Shaping a minibinder against SlyX

The target is Protein SlyX from Alphaproteobacteria.

Target sequence: MQHLEEQIAHLTRTVEELNAIVTRQQDEIDRLTRHVEMLMRREGERSQEGSGGVVLGDERPPHY

Starting binder sequence: MDKKELKKILKKRKKALNKVIRKFKRDNKEFENLLDFFVDFVDELFDEDFIDDEDFVDEVSELEDSIDTLSDKQDRYGEKLEKLLDEFEDLLD

Predicted structure:
């Protein structure tokens, strides 16, 4: 029993905790990416208003 | 429970840890893309004599702070994953 079984239980809980943390990190990265894309769109629209506008035809943002 | 069964459990949990590490490495690559994307955006703002809009500047600054916080978390999580893998390998010797 002893110490070894306690170490295994501790390691198991730590793996589960890190899995949950890494999964939440994926979500946070996605949210931050979307936020950057939104600010880039707002700045592009602001620049067009200030300079008389350049129409970007069918150009697409990066895929994600 | 005997040593053979404990070692079998350890190997199984190490496999689970390796899956978490692979997810973490994928997240790090996605974060590098996010960081490059953000840095390019900020550089464009500086190049264009940017900033009468204090609310916009505040949003960009808050986003930078959030990205820095996530970078710090990635460093901490990487250290924890490496230590945990070492602990598994020590017990399996």
């Amino acid at each position: 029993m002893q110490h070894l079984e306690e170490q295994i239980a501790h390691l198991t809980r730590t793996v589960e905790e890190l899995n949950a943390i890494v999964t939440r990190q994926q979500d946070e990265i996605d949210r931050l990416t979307r936020h950057v894309e939104m600010l880039m769109r707002r700045e592009g629209e602001r620049s067009q208003e200030g300079s008389g506008g350049v129409v970007l035809g069918d150009e697409r943002p990066p895929h994600y | 429970m005997d040593k053979k069964e404990l070692k079998k459990i350890l190997k199984k949990r190490k496999k689970a840890l390796n899956k978490v590490i692979r997810k973490f490495k994928r997240d790090n690559k996605e974060f590098e893309n996010l960081l490059d994307f953000f840095v390019d955006f900020v550089d464009e703002l500086f190049d264009e004599d940017f900033i009468d809009d204090e609310d916009f500047v505040d949003e960009v600054s808050e986003l930078e702070d959030s990205i820095d916080t996530l970078s710090d978390k990635q460093d901490r999580y990487g250290e924890k994953l490496e230590k945990l893998l070492d602990e598994f390998e020590d017990l399996l010797d």

Every structure and binding outcome here is computed rather than measured.

Problem: Binder Asp27 hydrogen-bonds to target Gln25 and touches Gln26 and Ile29. Binder Glu59 rests against target Leu39 and forms a salt bridge with Arg42. Does D27S+E59A improve predicted binding to the target?

Solution: No, it makes predicted binding far worse. The variant cannot be placed reliably on the target, so its contacts are unknown. Shortening two interface side chains may remove too much support, and alanine cannot form the salt bridge. The starting design remains the running best.

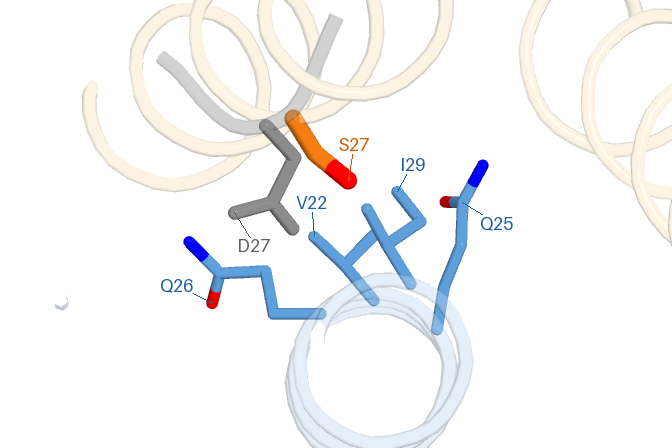
D27S beside target Gln25, Gln26 and Ile29, with the old side chain gray, the new one orange and target residues blue. These views use one predicted model apiece and draw its polar contacts as dashes; a bond that most other predictions lack is treated as absent in the text.

Problem: Binder Arg26 has no steady target contact, while Leu84 lies against target Leu11, Thr14 and Val15. What is the expected binding outcome of R26P+L84H?

Solution: Probably greatly diminished binding, and no dependable bound arrangement emerges. Proline may disrupt the binder's first helix, and polar histidine may suit the largely nonpolar patch poorly. Either could be responsible, and neither is kept.

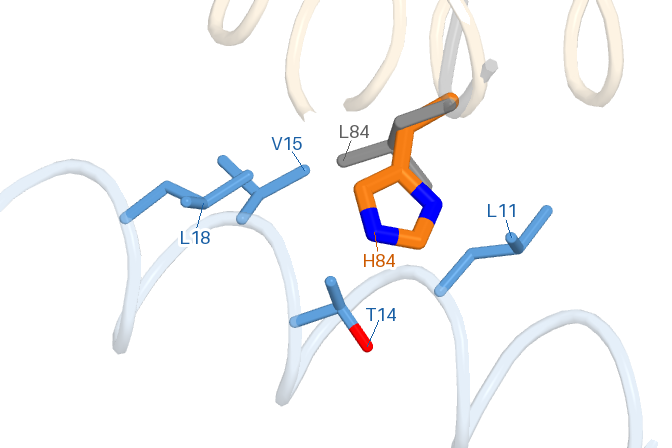
L84H, overlaid on the earlier design's pose, with target Leu11, Thr14 and Val15.

Problem: In the binder's loops, Met1 only grazes target Glu5, and binder Phe50 makes no lasting contact. True or false: M1P+F50R would boost the binder's predicted affinity.

Solution: True, predicted affinity goes up sharply. Pro1 settles against target Glu5, and Arg50 forms a salt bridge with target Glu43 while lying against the like-charged target Arg46. The new charge pair plausibly anchors the loop, although its effect cannot be separated from the proline's. This variant becomes the running best.

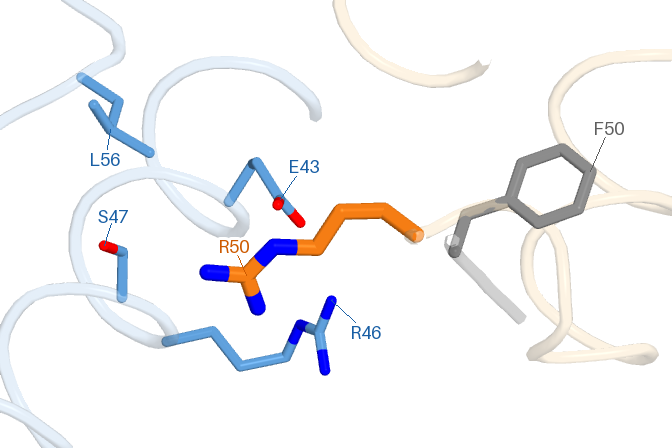
F50R with target Glu43, Arg46 and Ser47.

Problem: Binder Lys23 hydrogen-bonds to target Asn19 and Thr23 and touches Val22. Binder Asp27 meets target Gln26 and Ile29. Can the K23E+D27V variant out-bind the running best in the prediction?

Solution: No, it falls far short and is dropped. Glu23 still touches target Val22 but loses its hydrogen bonds, and Val27 meets target Gln25 and Gln26 while leaving Ile29. Glutamate cannot donate hydrogen bonds as lysine does, which may explain part of the loss.

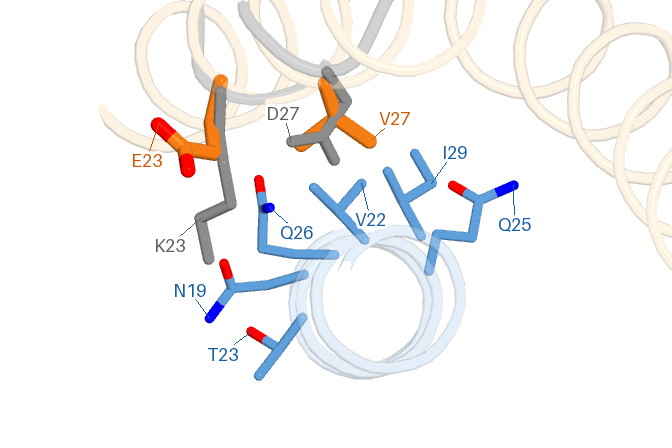
K23E and D27V with target Asn19, Val22, Thr23, Gln25, Gln26 and Ile29.

Problem: Binder Ile51 has no regular partner on the target, and Leu63 sits against target His35 and Val36. Categorise the predicted effect of I51L+L63V: affinity-enhancing, affinity-reducing, or affinity-neutral.

Solution: Affinity-enhancing, as modelled. Val63 touches target His35 and Leu39. Leu51 still has no steady partner, but its neighbours engage target Arg46, binder Arg50 through a backbone hydrogen bond and binder Asp52 through a salt bridge. A better-seated loop may account for the gain. Both substitutions are carried forward.

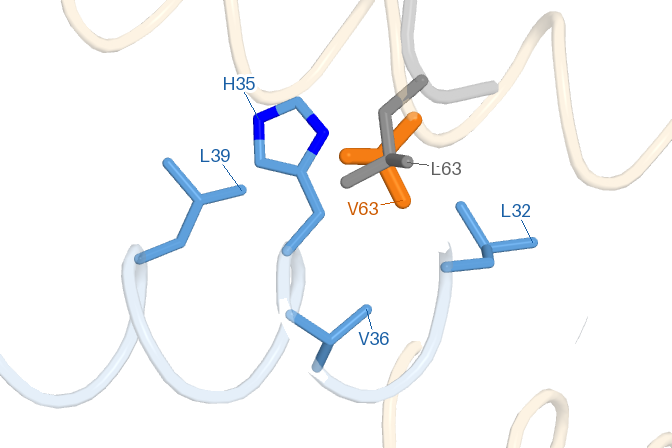
L63V with target His35, Val36 and Leu39.

Problem: Binder Leu10 touches target Ile8, and binder Glu30 sits near the similarly negative target Asp30. Does L10A+E30L improve predicted binding?

Solution: No, it is roughly neutral, so the running best stands. Ala10 still reaches target Ile8, and Leu30 brushes target Gln26 and Ile29. Either the charge repulsion matters little, or relieving it is offset by the smaller side chain at position 10.

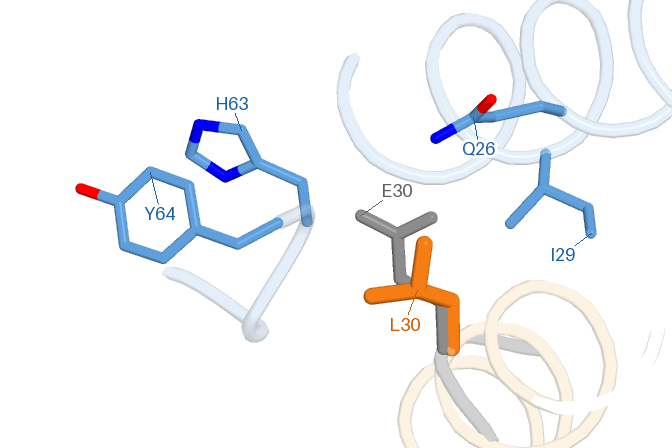
E30L near target Gln26 and Ile29, with the old binder overlaid on the new pose.

Problem: Binder Arg13 lies against target Thr12 and hydrogen-bonds to it, while binder Leu81 touches target Leu18. What is the expected binding outcome of R13Q+L81V?

Solution: Probably diminished binding. Both new residues keep their target neighbours, but Gln13 makes no hydrogen bond, and binder Leu91 loses target Leu4. The shorter side chains may fit the target helix less snugly. The variant is set aside.

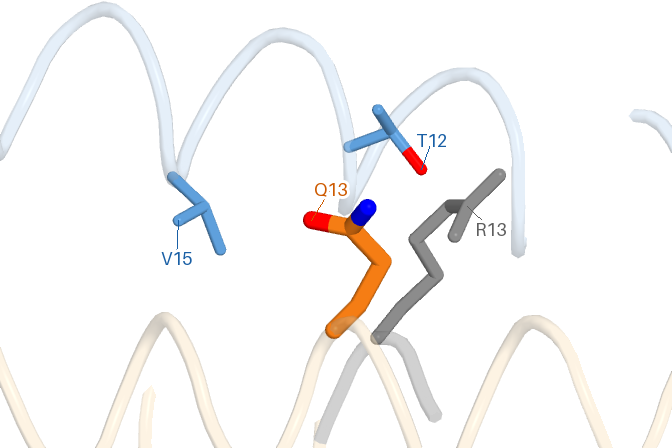
R13Q with target Thr12 and Val15.

Problem: Binder Leu6 nestles among target Met1, Leu4, Glu5 and Ile8, and binder Arg13 hydrogen-bonds to target Thr12. True or false: L6F+R13H would raise predicted affinity.

Solution: False; predicted affinity goes down, and neither substitution stays. His13 preserves the hydrogen bond, but Phe6 touches only target Leu4 and Ile8, and binder Leu17 loses target Val15. The rigid ring may fit this end of the target less well than leucine, though histidine could share the blame.

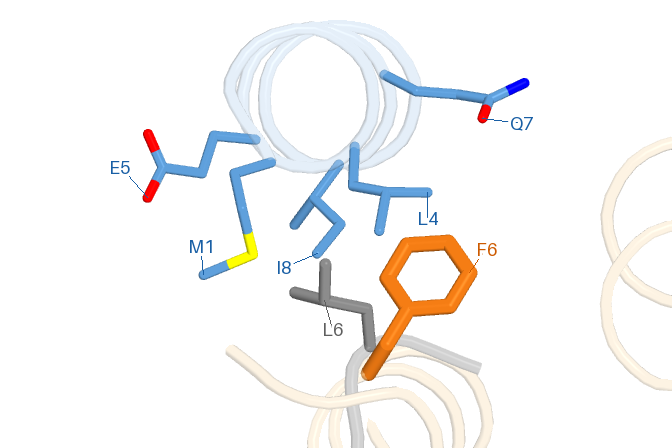
L6F with target Met1, Leu4, Glu5 and Ile8.

Problem: Binder Val63 contacts target His35 and Leu39, and binder Phe88 spans target Leu11 and Val15. Can the V63I+F88L variant be expected to out-bind the running best?

Solution: No, it falls short and is discarded. Ile63 adds target Leu32 and Val36, but binder Ser66 loses target Leu32, and Leu88 no longer reaches target Val15. Extra bulk at 63 may displace its neighbours, or the lost reach at 88 may outweigh the added contacts.

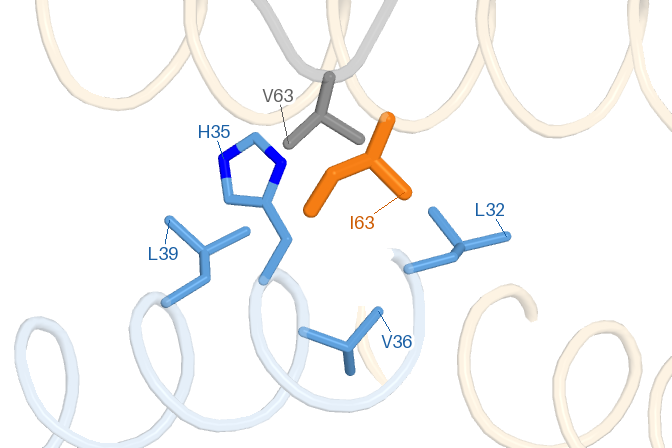
V63I with target Leu32, His35, Val36 and Leu39.

Problem: Binder Arg13 hydrogen-bonds to target Thr12, and binder Leu84 rests on target Thr14 and Val15. Categorise R13K+L84Y: is it predicted to be affinity-enhancing, affinity-reducing, or affinity-neutral?

Solution: Affinity-reducing in the prediction. Lys13 touches target Thr12 without the hydrogen bond. Tyr84 keeps target Thr14, trades Val15 for Leu18 and hydrogen-bonds to target Glu17. Since the His84 variant also fared badly, this site may prefer leucine to a polar ring, though neither ring is tested alone. The running best holds.

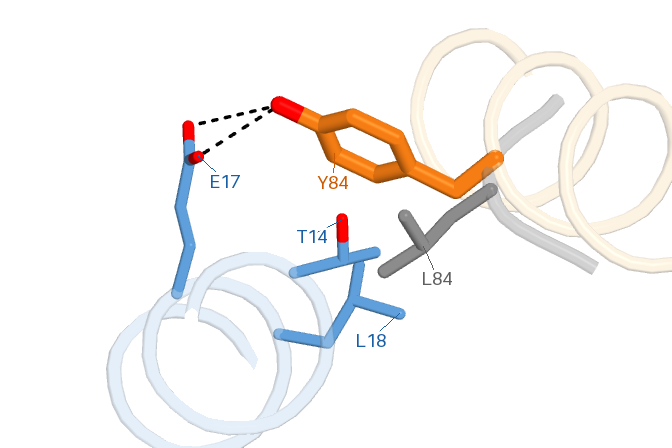
L84Y near target Thr14, Glu17 and Leu18, with the old binder overlaid on the new pose.

Problem: Binder Leu70 lies against target Glu28 and Ile29, and binder Leu91 against target Leu4 and Gln7. Does L70V+L91M improve modelled binding?

Solution: No, it is roughly neutral and is not adopted. Val70 keeps those neighbours and adds a backbone hydrogen bond with target Gln25, while Met91 exchanges target Leu4 for Leu11. Both sites seem to tolerate another nonpolar side chain.

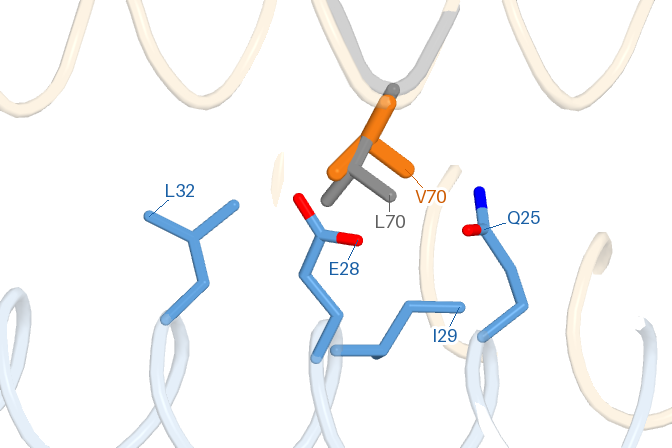
L70V near target Gln25, Glu28 and Ile29, with the old binder superimposed on the new pose.

Problem: Binder Gln74 only skims target Gln25, and binder Tyr77 leans on target Ile21. What is the expected binding outcome of Q74M+Y77T?

Solution: Probably improved binding. Met74 lies along target Gln25 and Ile29, and Thr77 gives up target Ile21 to hydrogen-bond with Gln25. Flexible, nonpolar methionine beside a small hydroxyl-bearing residue plausibly matches this mixed surface, though their shares of the gain are unknown. Both join the running best.

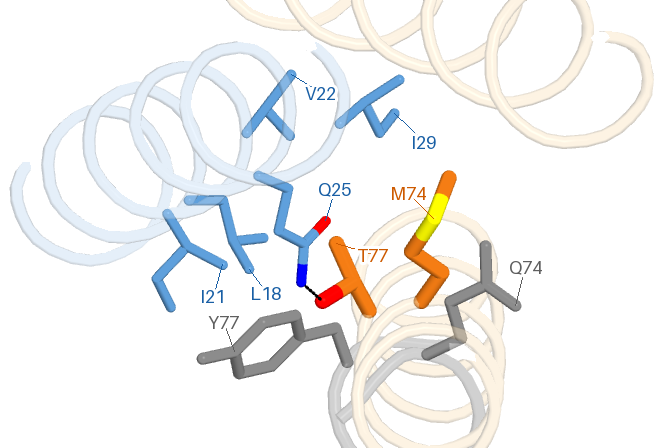
Q74M and Y77T with target Ile21, Gln25 and Ile29.

Problem: Binder Asp2 grazes target Met1, and binder Glu87 rests against target Leu11. True or false: D2T+E87R would boost computed affinity.

Solution: False; computed affinity stays level. Thr2 remains in faint contact with target Met1, and Arg87 just brushes target Gln7 and Leu11. Neither position forms a salt bridge with the target, which may be why charge matters little here. Neither substitution is retained.

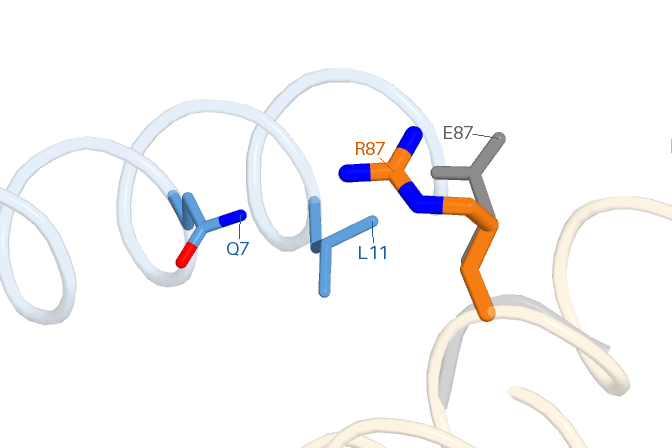
E87R with target Gln7 and Leu11.

Problem: Binder Ile67 scarcely reaches target Leu32, and the binder's terminal Asp93 has no stable contact. Can the I67L+D93A variant out-bind the running best, as modelled?

Solution: No, it ties, and the running best stays. Leu67 meets target Leu32 more fully, and Ala93 remains unengaged. Binder Asp27 and Leu34 both lose target Ile29, so gains and losses may cancel.

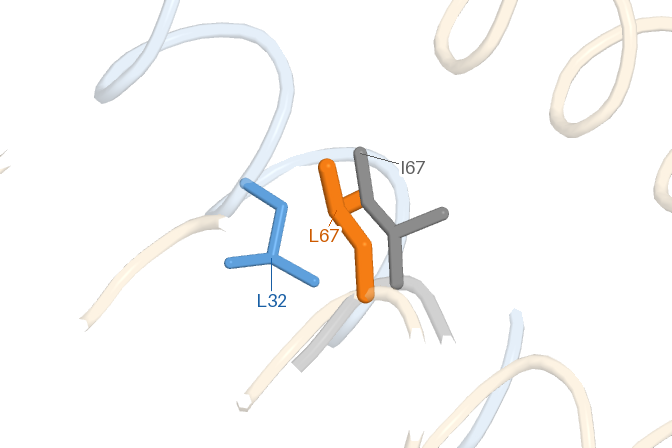
I67L with target Leu32.

Problem: Binder Arg13 hydrogen-bonds to target Thr12, and binder Val20 touches target Leu18, Asn19 and Val22. Categorise the expected effect of R13K+V20I: affinity-enhancing, affinity-reducing, or affinity-neutral.

Solution: Predicted to be affinity-neutral, so it is not kept. Lys13 again lacks the hydrogen bond, and Ile20 retains target Asn19 and Val22 but not Leu18. The bond to target Thr12 thus appears dispensable here, which points toward Tyr84 as the likelier liability in R13K+L84Y.

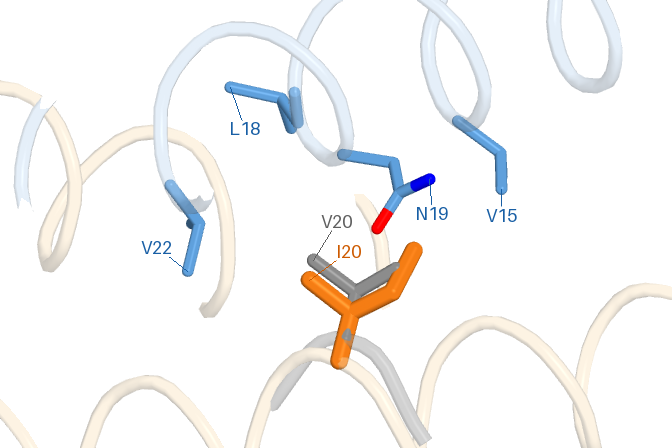
V20I with target Leu18, Asn19 and Val22.

Problem: Binder Thr77 hydrogen-bonds to target Gln25, and binder Phe88 covers target Leu11 and Val15. Does T77R+F88E improve predicted binding?

Solution: No, it makes predicted binding worse and is rejected. Arg77 keeps the hydrogen bond, touches target Ile21 and forms a salt bridge with target Glu28, but approaches the positive target Arg24. Glu88 loses target Val15, as Leu88 did. Placing a charge on this nonpolar patch is a likely cost, possibly compounded by repulsion at 77.

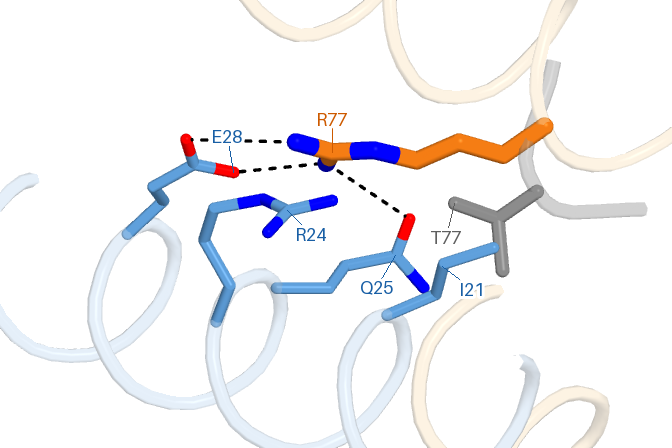
T77R near target Ile21, Arg24, Gln25 and Glu28, with the old binder overlaid on the new pose.

Problem: Binder Glu30 sits close to the like charge of target Asp30, and binder Leu45 touches target Glu43. What is the expected binding outcome of E30I+L45H?

Solution: Probably unchanged binding. Ile30 meets target Ile29, and His45 stays against target Glu43. As in the Leu30 variant, removing the negative charge brings no net gain, suggesting that the repulsion is mild. The running best is unaltered.

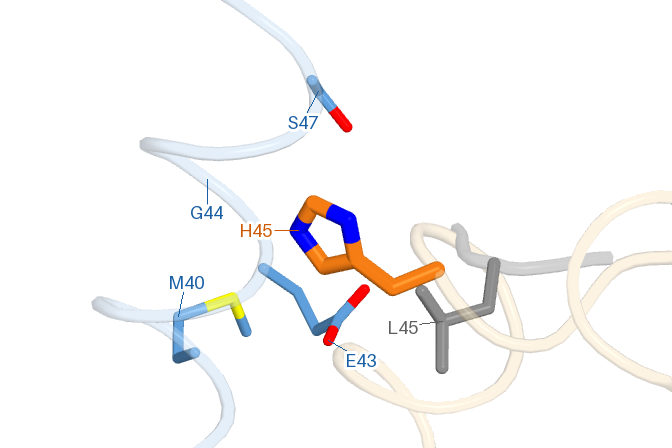
L45H with target Met40, Glu43 and Ser47.

Problem: Binder Asp40 makes no consistent target contact, and binder Val63 touches target His35. True or false: D40A+V63A would increase predicted affinity.

Solution: False; predicted affinity stays level, and the variant is left behind. Ala40 remains unengaged, and Ala63 only skims target His35 and Leu39. Together with the leucine, valine and isoleucine results, this suggests that position 63 needs little bulk.

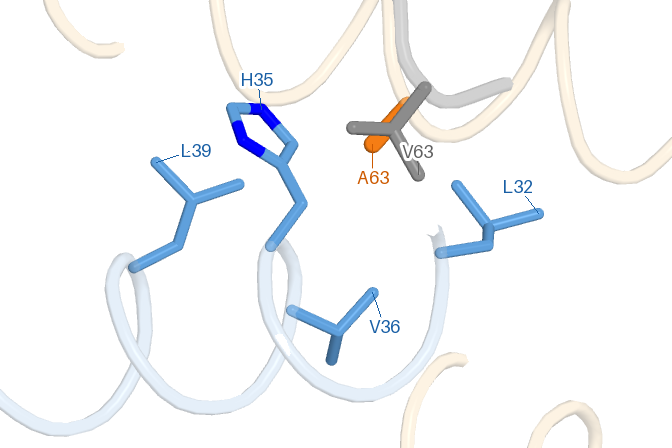
V63A with target Leu32, His35, Val36 and Leu39.

Problem: Binder Val20 sits against target Leu18, Asn19 and Val22, and binder Asp52 forms a salt bridge with target Arg46. Can the V20Y+D52Y variant be expected to out-bind the running best?

Solution: No, it falls short. Tyr20 contacts target Val15 and Asn19, and binder Lys23 loses its hydrogen bond to that asparagine. Tyr52 touches target Val54 in place of the salt bridge. Crowding at 20 and the lost charge pair are both plausible causes, and neither substitution is kept.

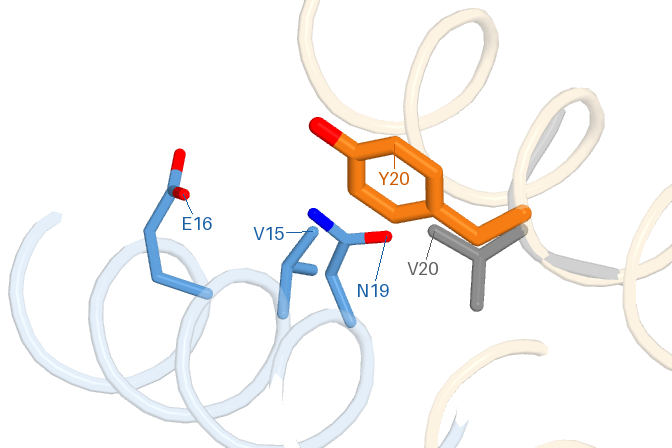
V20Y near target Val15, Glu16 and Asn19, with the old binder superimposed on the new pose.

The overall best design carries M1P+F50R+I51L+L63V+Q74M+Y77T. It is predicted to bind far better than the start, with a confidently modelled interface.

Final binder sequence: PDKKELKKILKKRKKALNKVIRKFKRDNKEFENLLDFFVDFVDELFDEDRLDDEDFVDEVSEVEDSIDTLSDKMDRTGEKLEKLLDEFEDLLD

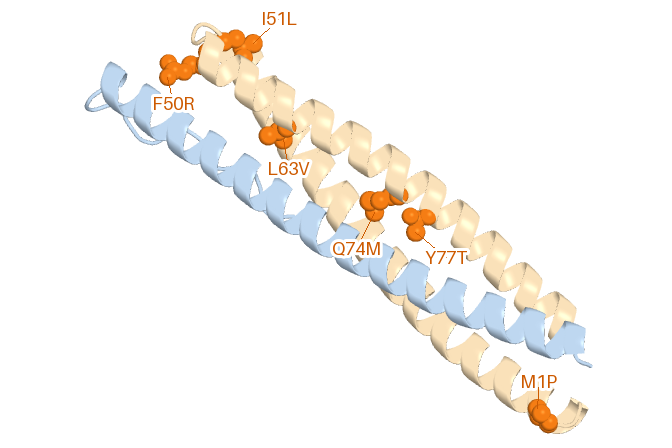
The final complex, with the target pale blue, the binder pale orange and side chains that differ from the start as orange spheres.

The predictions favor two binder helices that lay nonpolar side chains along the target's helical surface. Binder Leu6 covers target Leu4 and Ile8, binder Leu84 and Phe88 cover target Leu11 and Val15, and a compact, branched residue at 20 meets target Val22. Binder Leu34, Phe37 and Phe41 continue this stripe toward target Met40, though no variant tests them.

Polar partners complete the favored pattern: Lys23 for target Asn19 and Thr23, Thr77 beside nonpolar Met74 for target Gln25, and Arg50, Asp52 and Glu59 for salt bridges with target Glu43, Arg46 and Arg42, respectively. Binder position 63 can be small, and positions 30, 45, 67, 70, 87 and 91 tolerate the replacements tried.

Because substitutions come in pairs, the cautions are inferences. The predictions argue against bulky rings at binder positions 6 and 20, polar rings at 84, shorter or charged side chains at 88, proline within a helix, and giving up the charged residues at 23, 27, 52 and 59.